Mutating a minibinder against A-type ATP synthase subunit D

The target was subunit D of the A-type ATP synthase from Euryarchaeota: MASTTENIQPTRGELLKLKRRIDLAKRGHELLREKRDALVTEFFDNLDMLKGKREDVEEKLEESFEKLVEAKVTDGSLELEKSADASTRDTNIEVDSRNIMGVKVPIVEASDDIERKVSERGYSLQETSATMDEAAETFEKAFQAILELAEAEEIVRRLAQEIEKTKRRVNSLEYVLIPRLEESREYIEMRLEEQEREDKFRLKRVKQKIEREEAEA

The starting minibinder was: GRLSSELRRAREAFYSNALLVYMRLFGFDRESSERIIRRFQREVEGIDDPREAMRIFFRYIDEIVEEAARR

The two are predicted to dock like this:
């Protein structure tokens, strides 16, 4: 009510300014809808990848524990615990970021050391078997898969947050700003039509006065 | 069934480190992370079945993600 009938002078200039504001708001609304739709597509693409990444982690964990049991039979439990712990404990995690449609999402990088070579592991080659080396390798690969899963889950979470923000902006333009501006435009147009009728009547009276004065001459 | 205490400890250490990475990525503070890790460790204590331990691990991941979403 008050916002649609604010005390704006009804001039052609003000009407043009208002029409430009409406055009800008409608263009902004269209762009935000396009951004929302693109974000939703990206969100579902990443959500589909999450299922595959979780399954990959499950597979690699199963393989890791199978190899761990095999290594225990061959090498003994103390070396197994040290090998598994060494594979994950000192892993350097680098967190960078990239931009997806204005959303800052993480890129998680583990050092290439996760798939370390046998000579770099913290155990004696003379006292270990190929089964111990396989166990360590499978834990390293499982941990890398877990990092990829974590990255994907955080991306999905941030995309969901941005979709909600964009949805609120779209709704604000669609249900609040644009309707308010349209009401103001309609009001100003009505006032200008009234003004034009008054001006035509005034001009007609002036013309009649001039014609009367010329006939009297 | 007959998984030694050392194999259970190795599995627990691996999962604990993975949960810590998750919580670090999602911005959990140190106190919350340590509390969640200790709870996880108590819950998997004595679990011999690797599939049960893995199921608990993923439940904790889901809880971490859900908690982060509430912030």

Nothing was measured at the bench, and every structure and effect on binding described here is a model's prediction.

1. F14D+N17D+Y22M altered the binder's first helix. Phe14 had lain against target Leu61, Thr88, Phe139, Ala142, Phe143 and Ile146, Asn17 had hydrogen-bonded to target Thr88, and Tyr22 to target Ala150 and Glu153. Predicted affinity fell sharply from the starting design, and the mutant could not be placed reliably. Putting a carboxylate in a greasy pocket was probably costly, though any of the mutations could have contributed.

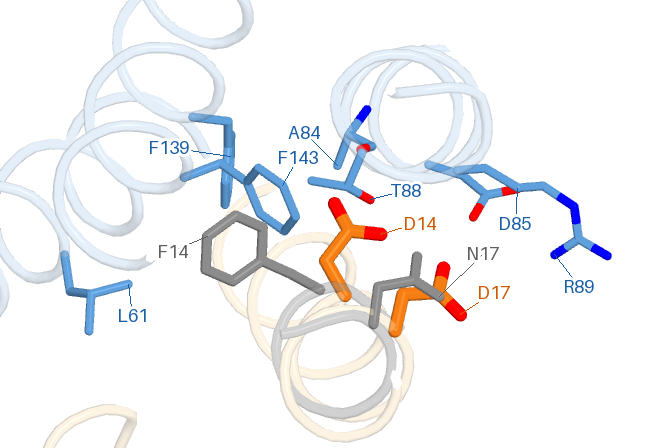
F14D+N17D laid onto the parent's pose near target Leu61, Thr88, Phe139 and Phe143, with old side chains gray, new ones orange and target residues blue. Dashes in these pictures mark polar contacts in a single prediction; the description keeps to bonds found in a majority of the models.

2. A10L+F14R replaced binder Ala10, which only grazed target Leu68 and Ala84, and the pocket-filling Phe14. The mutant was predicted to bind more weakly. Leu10 reached target Leu68 and Leu80, but Arg14 kept only Phe139. The new hydrophobic contacts apparently could not make up for the lost aromatic packing.

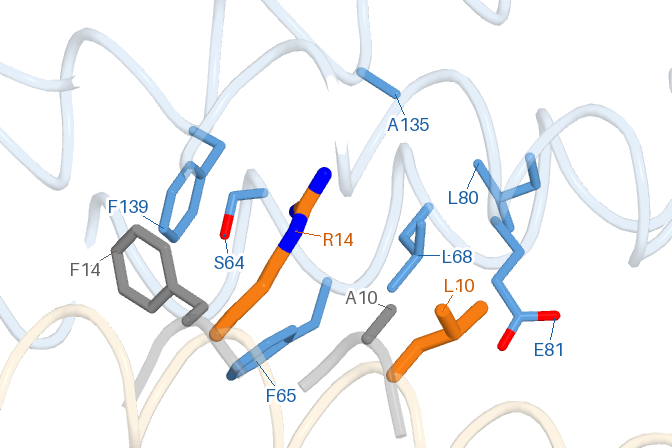
A10L+F14R beside target Leu68, Leu80 and Phe139.

3. R11I changed a first-helix arginine that rested on target Phe65. It was predicted to stabilize the complex, and this mutant became the parent. Ile11 touched both Phe65 and Leu68 of the target, while binder Pro50 also met Phe65. A compact hydrocarbon side chain probably suited this nonpolar patch better than a long, charged one.

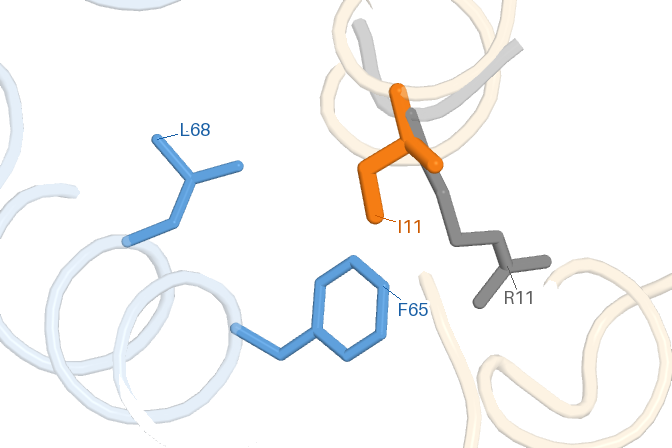
R11I beside target Phe65 and Leu68.

4. I11R+I61V restored the arginine in place of Ile11, which lay on target Phe65 and Leu68, and shortened third-helix Ile61, which brushed target Glu153. Predicted affinity was essentially unchanged, and the parent was kept. Arg11 lost Leu68, and Val61 remained peripheral. A new salt bridge between binder Glu6 and target Lys72, or the valine itself, may have offset the reversion.

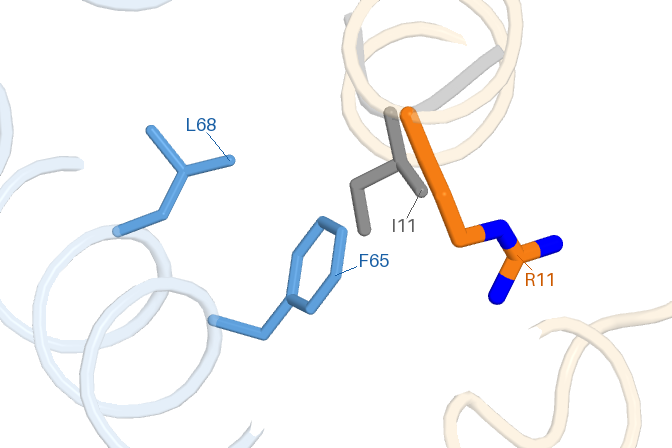
I11R beside target Phe65 and Leu68.

5. E6H+F14Y+F58I changed binder Glu6, which touched target Ser77, Phe14 in its pocket, and third-helix Phe58, which covered target Arg54, Val57 and Glu58. Together they were predicted to destabilize the complex severely, and no trustworthy pose emerged. Tyrosine's hydroxyl may have been unwelcome among nonpolar residues, and isoleucine offered less surface than a ring, but these effects could not be separated.

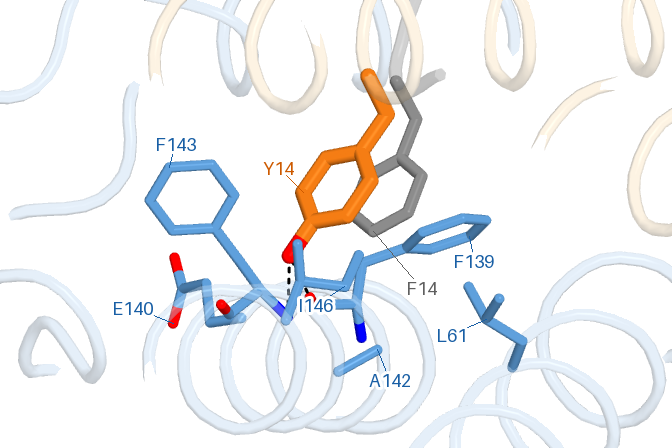
F14Y among target Leu61, Phe139, Ala142, Phe143 and Ile146.

6. L7F+A18V+M54L altered binder Leu7, next to target Leu68 and Lys72, Ala18, against target Phe143 and Ile146, and third-helix Met54, on target Glu58 and Leu61. Much weaker binding was predicted, with no dependable placement on the target. All the new side chains were hydrophobic, so shape was the likelier problem: added bulk or branching can keep closely fitted helices apart.

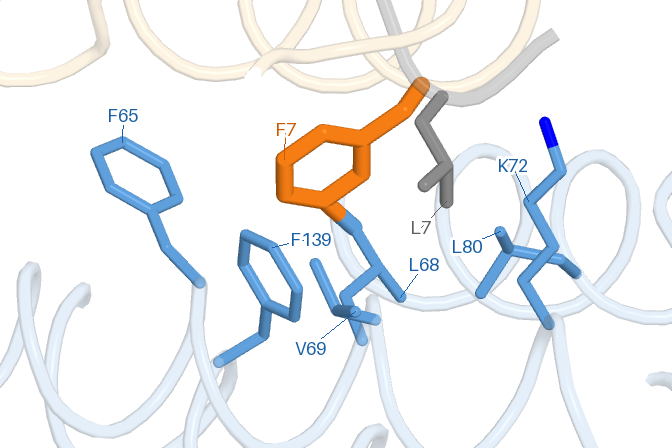
L7F near target Phe65, Leu68, Lys72 and Leu80.

7. F58R+V65S made the binder's third helix more polar, where Phe58 had covered target Arg54, Val57 and Glu58, and Val65 had leaned on target Glu153. Predicted affinity dropped steeply, and the binding mode became uncertain. Charged target residues also have hydrocarbon stems, and the parent's nonpolar side chains may have fitted those better. Arg58 would also have brought positive charge near target Arg54.

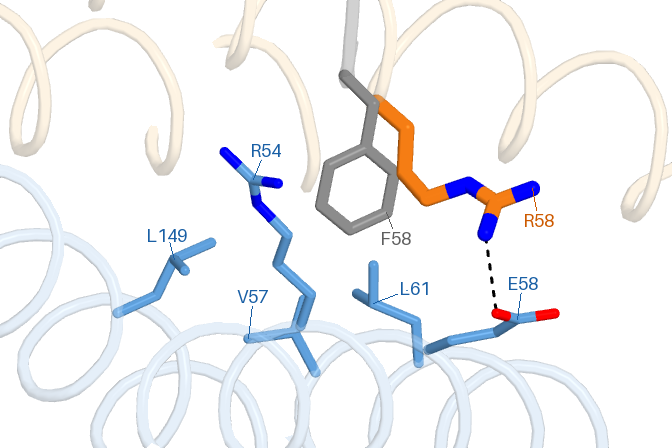
F58R near target Arg54, Val57 and Glu58.

8. A10Y+R24K+I61V changed three binder residues at the margins: Ala10 near target Ala84, Arg24 near target Thr91 and Ile93, and Ile61 near target Glu153. The mutant was predicted to bind more tightly and became the parent. Tyr10 spread across target Leu80, Tyr123, Ser124, Leu125 and Phe139, whereas Lys24 and Val61 made only glancing contact. Binder Asp62 also no longer sat close to the like-charged target Glu153. The ring's added packing was a plausible contributor, but no mutation was tested alone.

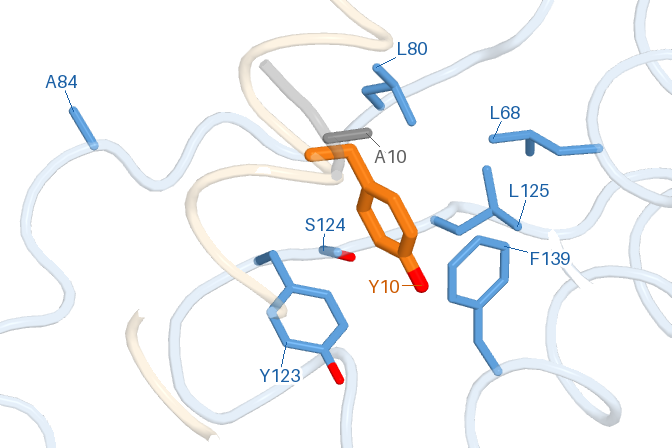
A10Y among target Leu80, Tyr123, Ser124, Leu125 and Phe139.

9. F14V+F26W+R51Q replaced binder Phe14 in the pocket, Phe26 on target Glu153, Glu154 and Arg157, and third-helix Arg51, which formed a salt bridge with target Glu62. A large loss of affinity was predicted, and the mutant found no convincing pose. Valine probably underfilled the pocket, although the missing charge pair and the bulky tryptophan were also suspects.

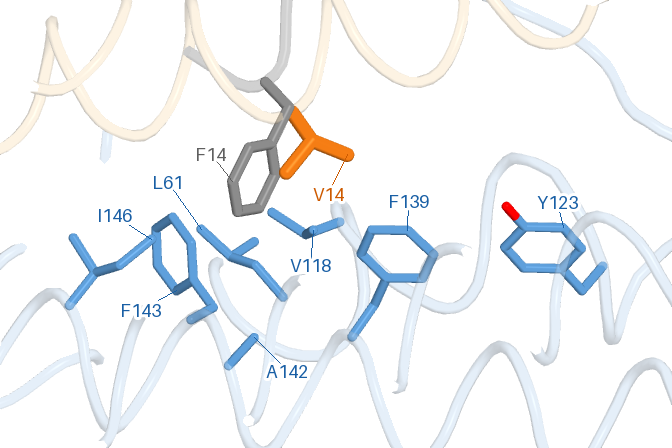
F14V among target Leu61, Phe139, Phe143 and Ile146.

10. A18V+F26Y enlarged binder Ala18, facing target Phe143 and Ile146, and added a hydroxyl to Phe26, facing target Glu153, Glu154 and Arg157. This pair was predicted to destabilize the complex greatly. Val18 kept its neighbors, but Tyr26 held only Glu154. Binder Phe14 lost target Ala142, Phe57 lost target Ile146, and Tyr22 lost its hydrogen bond to the target backbone at Ala150. Crowding by valine would fit both this result and mutant 6, though neither isolated it.

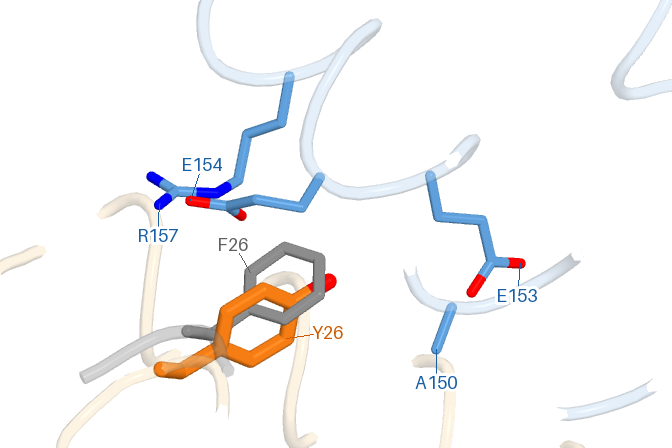
F26Y beside target Glu153, Glu154 and Arg157.

11. Y10P+K24R removed the binder ring lying across target Leu80, Tyr123, Ser124, Leu125 and Phe139, and reverted Lys24, which skimmed target Thr91. Predicted affinity held roughly steady, so the parent stayed. Pro10 touched target Glu81 and Ala84, Arg24 hydrogen-bonded to the target backbone at Ile93, and binder Leu7 and Ile11 picked up packing. These gains may have compensated, but the result cautioned against crediting Tyr10 alone for mutant 8.

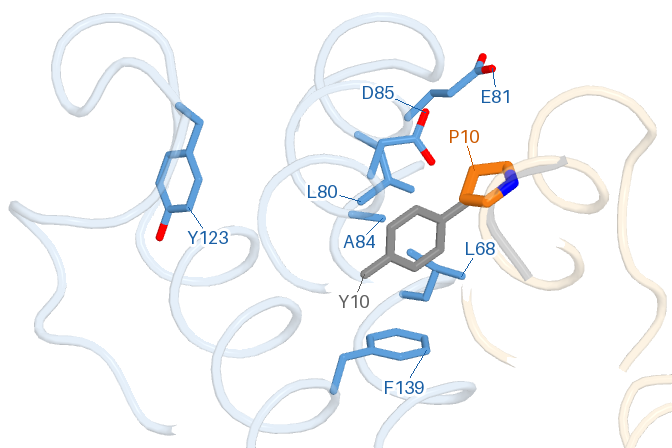
Y10P near target Leu80, Glu81, Ala84 and Tyr123.

12. V21A trimmed a first-helix side chain nestled among target Thr91, Ile93, Phe143 and Leu147. The mutant was predicted to bind about as well as the parent, which was retained. Ala21 made only faint contact with Ile93, Phe143 and Leu147. Despite its many neighbors, the valine apparently contributed little that was indispensable.

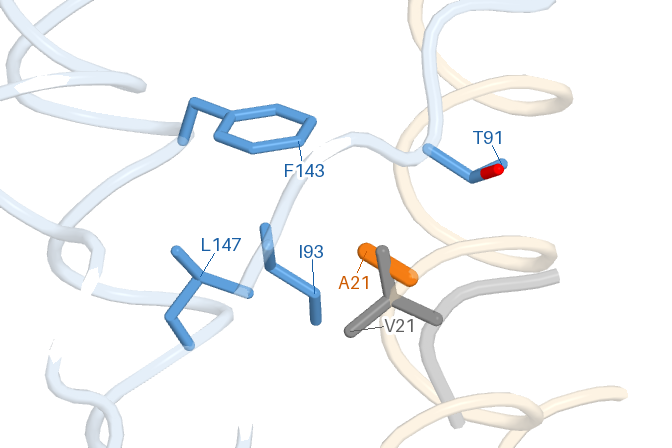
V21A among target Thr91, Ile93, Phe143 and Leu147.

13. F14H changed only the binder ring seated among target Leu61, Phe139, Ala142, Phe143 and Ile146. Predicted affinity fell. His14 retained just the two phenylalanines, the binder shifted, and its Ile11 and Tyr15 lost target Phe65 and Leu61, respectively. This isolated change suggested that the pocket needed a large, fully nonpolar ring, consistent with the earlier mutants carrying Asp, Arg, Tyr or Val there.

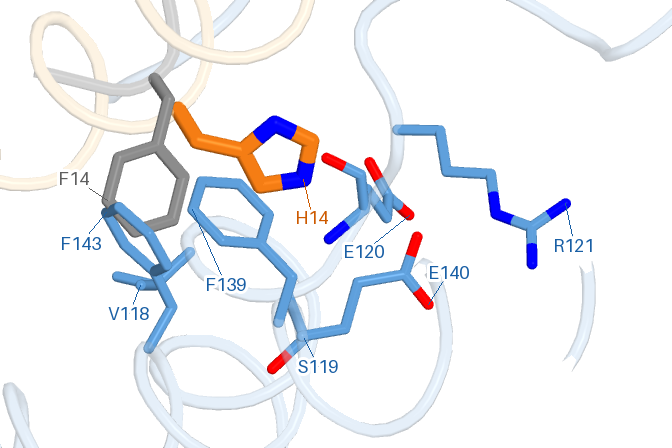
F14H near target Ser119, Phe139 and Phe143.

14. Y10K+A69I replaced binder Tyr10, on the patch around target Leu80 and Tyr123, and third-helix Ala69, at the fringe of target Arg157. Weaker binding was predicted. Lys10 turned to target Ala84 and formed a salt bridge with Asp85, while Ile69 lay against Arg157. An exposed charge pair may have been a poor exchange for hydrophobic packing, but proline had been tolerated at position 10 alongside K24R, so losing the ring was not a sufficient explanation.

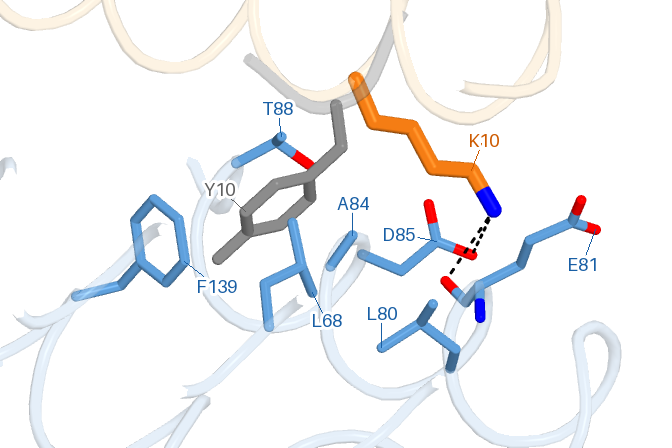
Y10K near target Leu80, Ala84 and Asp85.

15. L25I+F26S altered the end of the binder's first helix, where Leu25 touched target Pro106, Val108, Ala150 and Glu154, and Phe26 touched Glu153, Glu154 and Arg157. Predicted affinity rose, and the mutant became the parent. Ile25 kept the nonpolar partners and exchanged Glu154 for Glu151, while Ser26 hardly reached the target. Binder Lys24 gained target Val95, and binder Val65 gained target Glu153. Removing a ring from this charged surface may have let neighbors settle, although the isoleucine could equally have been responsible.

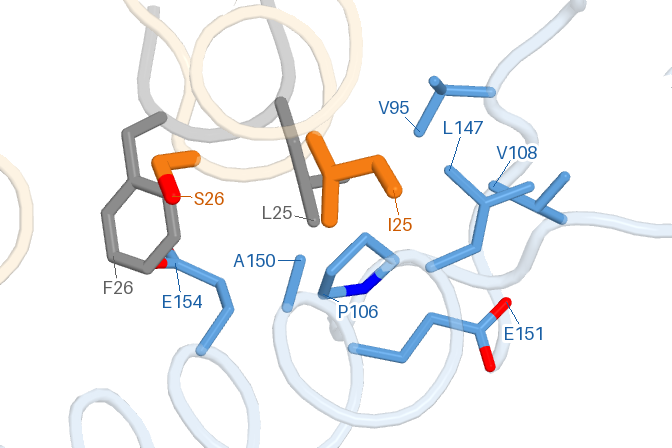
L25I+F26S near target Pro106, Val108, Ala150, Glu151 and Glu154.

16. F57L+A69K changed third-helix Phe57, which rested on target Ile146, and Ala69, just within reach of target Arg157. The mutant was predicted to bind far more weakly. Leu57 made no lasting contact with the target, and Lys69 lay against Arg157. Lost support at Ile146 and the meeting of like charges were both plausible causes.

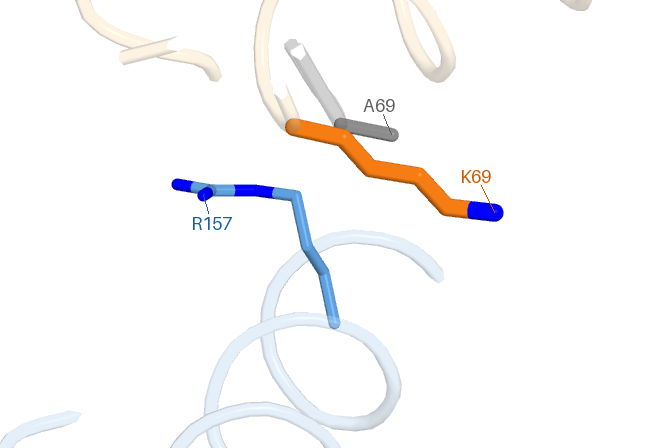
A69K beside target Arg157.

17. S26N+F58W enlarged binder Ser26, at the edge of target Glu154 and Arg157, and Phe58, on target Arg54, Val57 and Glu58. The combination was predicted to destabilize the complex. Asn26 stayed marginal, while Trp58 added target Leu149 and a hydrogen bond to Glu58. However, binder Tyr15 lost target Leu61 and Phe65, and Ala18 lost target Phe143. The larger ring may have gained locally while levering the first helix away.

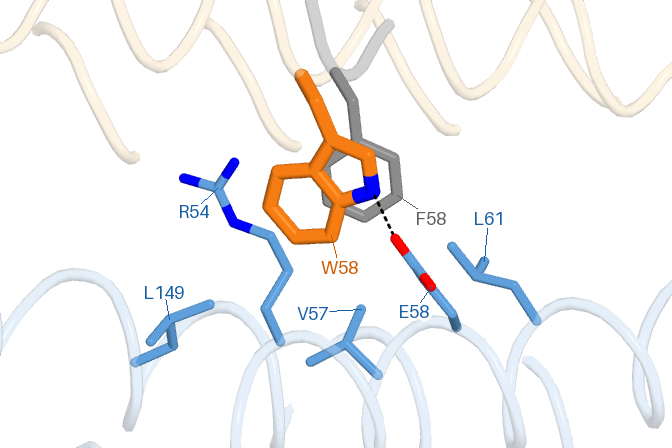
F58W among target Arg54, Val57, Glu58 and Leu149.

Mutant 15 was the best design, carrying A10Y+R11I+R24K+L25I+F26S+I61V, and was predicted to bind far more tightly than the starting minibinder. Its sequence was: GRLSSELRRYIEAFYSNALLVYMKISGFDRESSERIIRRFQREVEGIDDPREAMRIFFRYVDEIVEEAARR

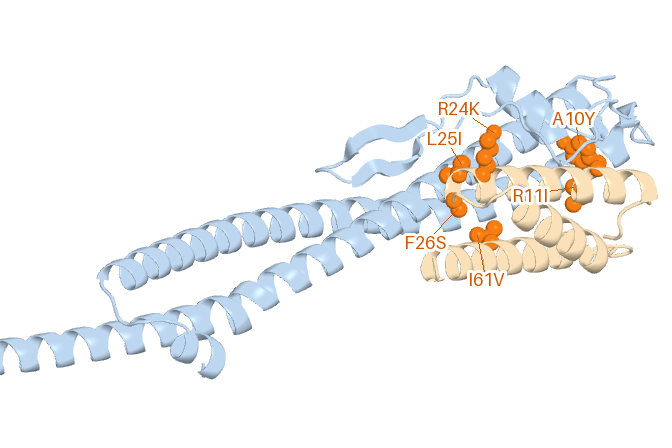
The final complex, with the target pale blue, the binder pale orange and side chains that differ from the start shown as orange spheres.

The predictions favored a nonpolar stripe along the binder's first helix, centered on Phe14 in the pocket lined by target Leu61, Phe139, Ala142, Phe143 and Ile146. Around it, they favored Ile11 on target Phe65, a small Ala18 against target Phe143 and Ile146, and Tyr15 and Tyr22 as flanking rings. Binder Tyr10 covered the patch around target Tyr123, though it was not essential, and position 21 accepted valine or alanine. At the helix's end, the preferred pair was Ile25 against target Pro106 and Val108 with a small, polar Ser26. In the final model, binder Asn17 also hydrogen-bonded to the target backbone at Val118, Ser119 and Arg121.

On the third helix, the predictions favored keeping Phe57 on target Ile146, Phe58 over target Val57, and the salt bridges from binder Arg51 to target Glu62 and binder Asp62 to target Arg54. Support for these came from modelled contacts and combined mutations only. The clearest thing to avoid was a polar or smaller residue at binder position 14, followed less certainly by extra bulk at 18, 58 or 69 and positive charge beside target Arg157. Additional contacts alone did not ensure tighter predicted binding, particularly when packing elsewhere was lost.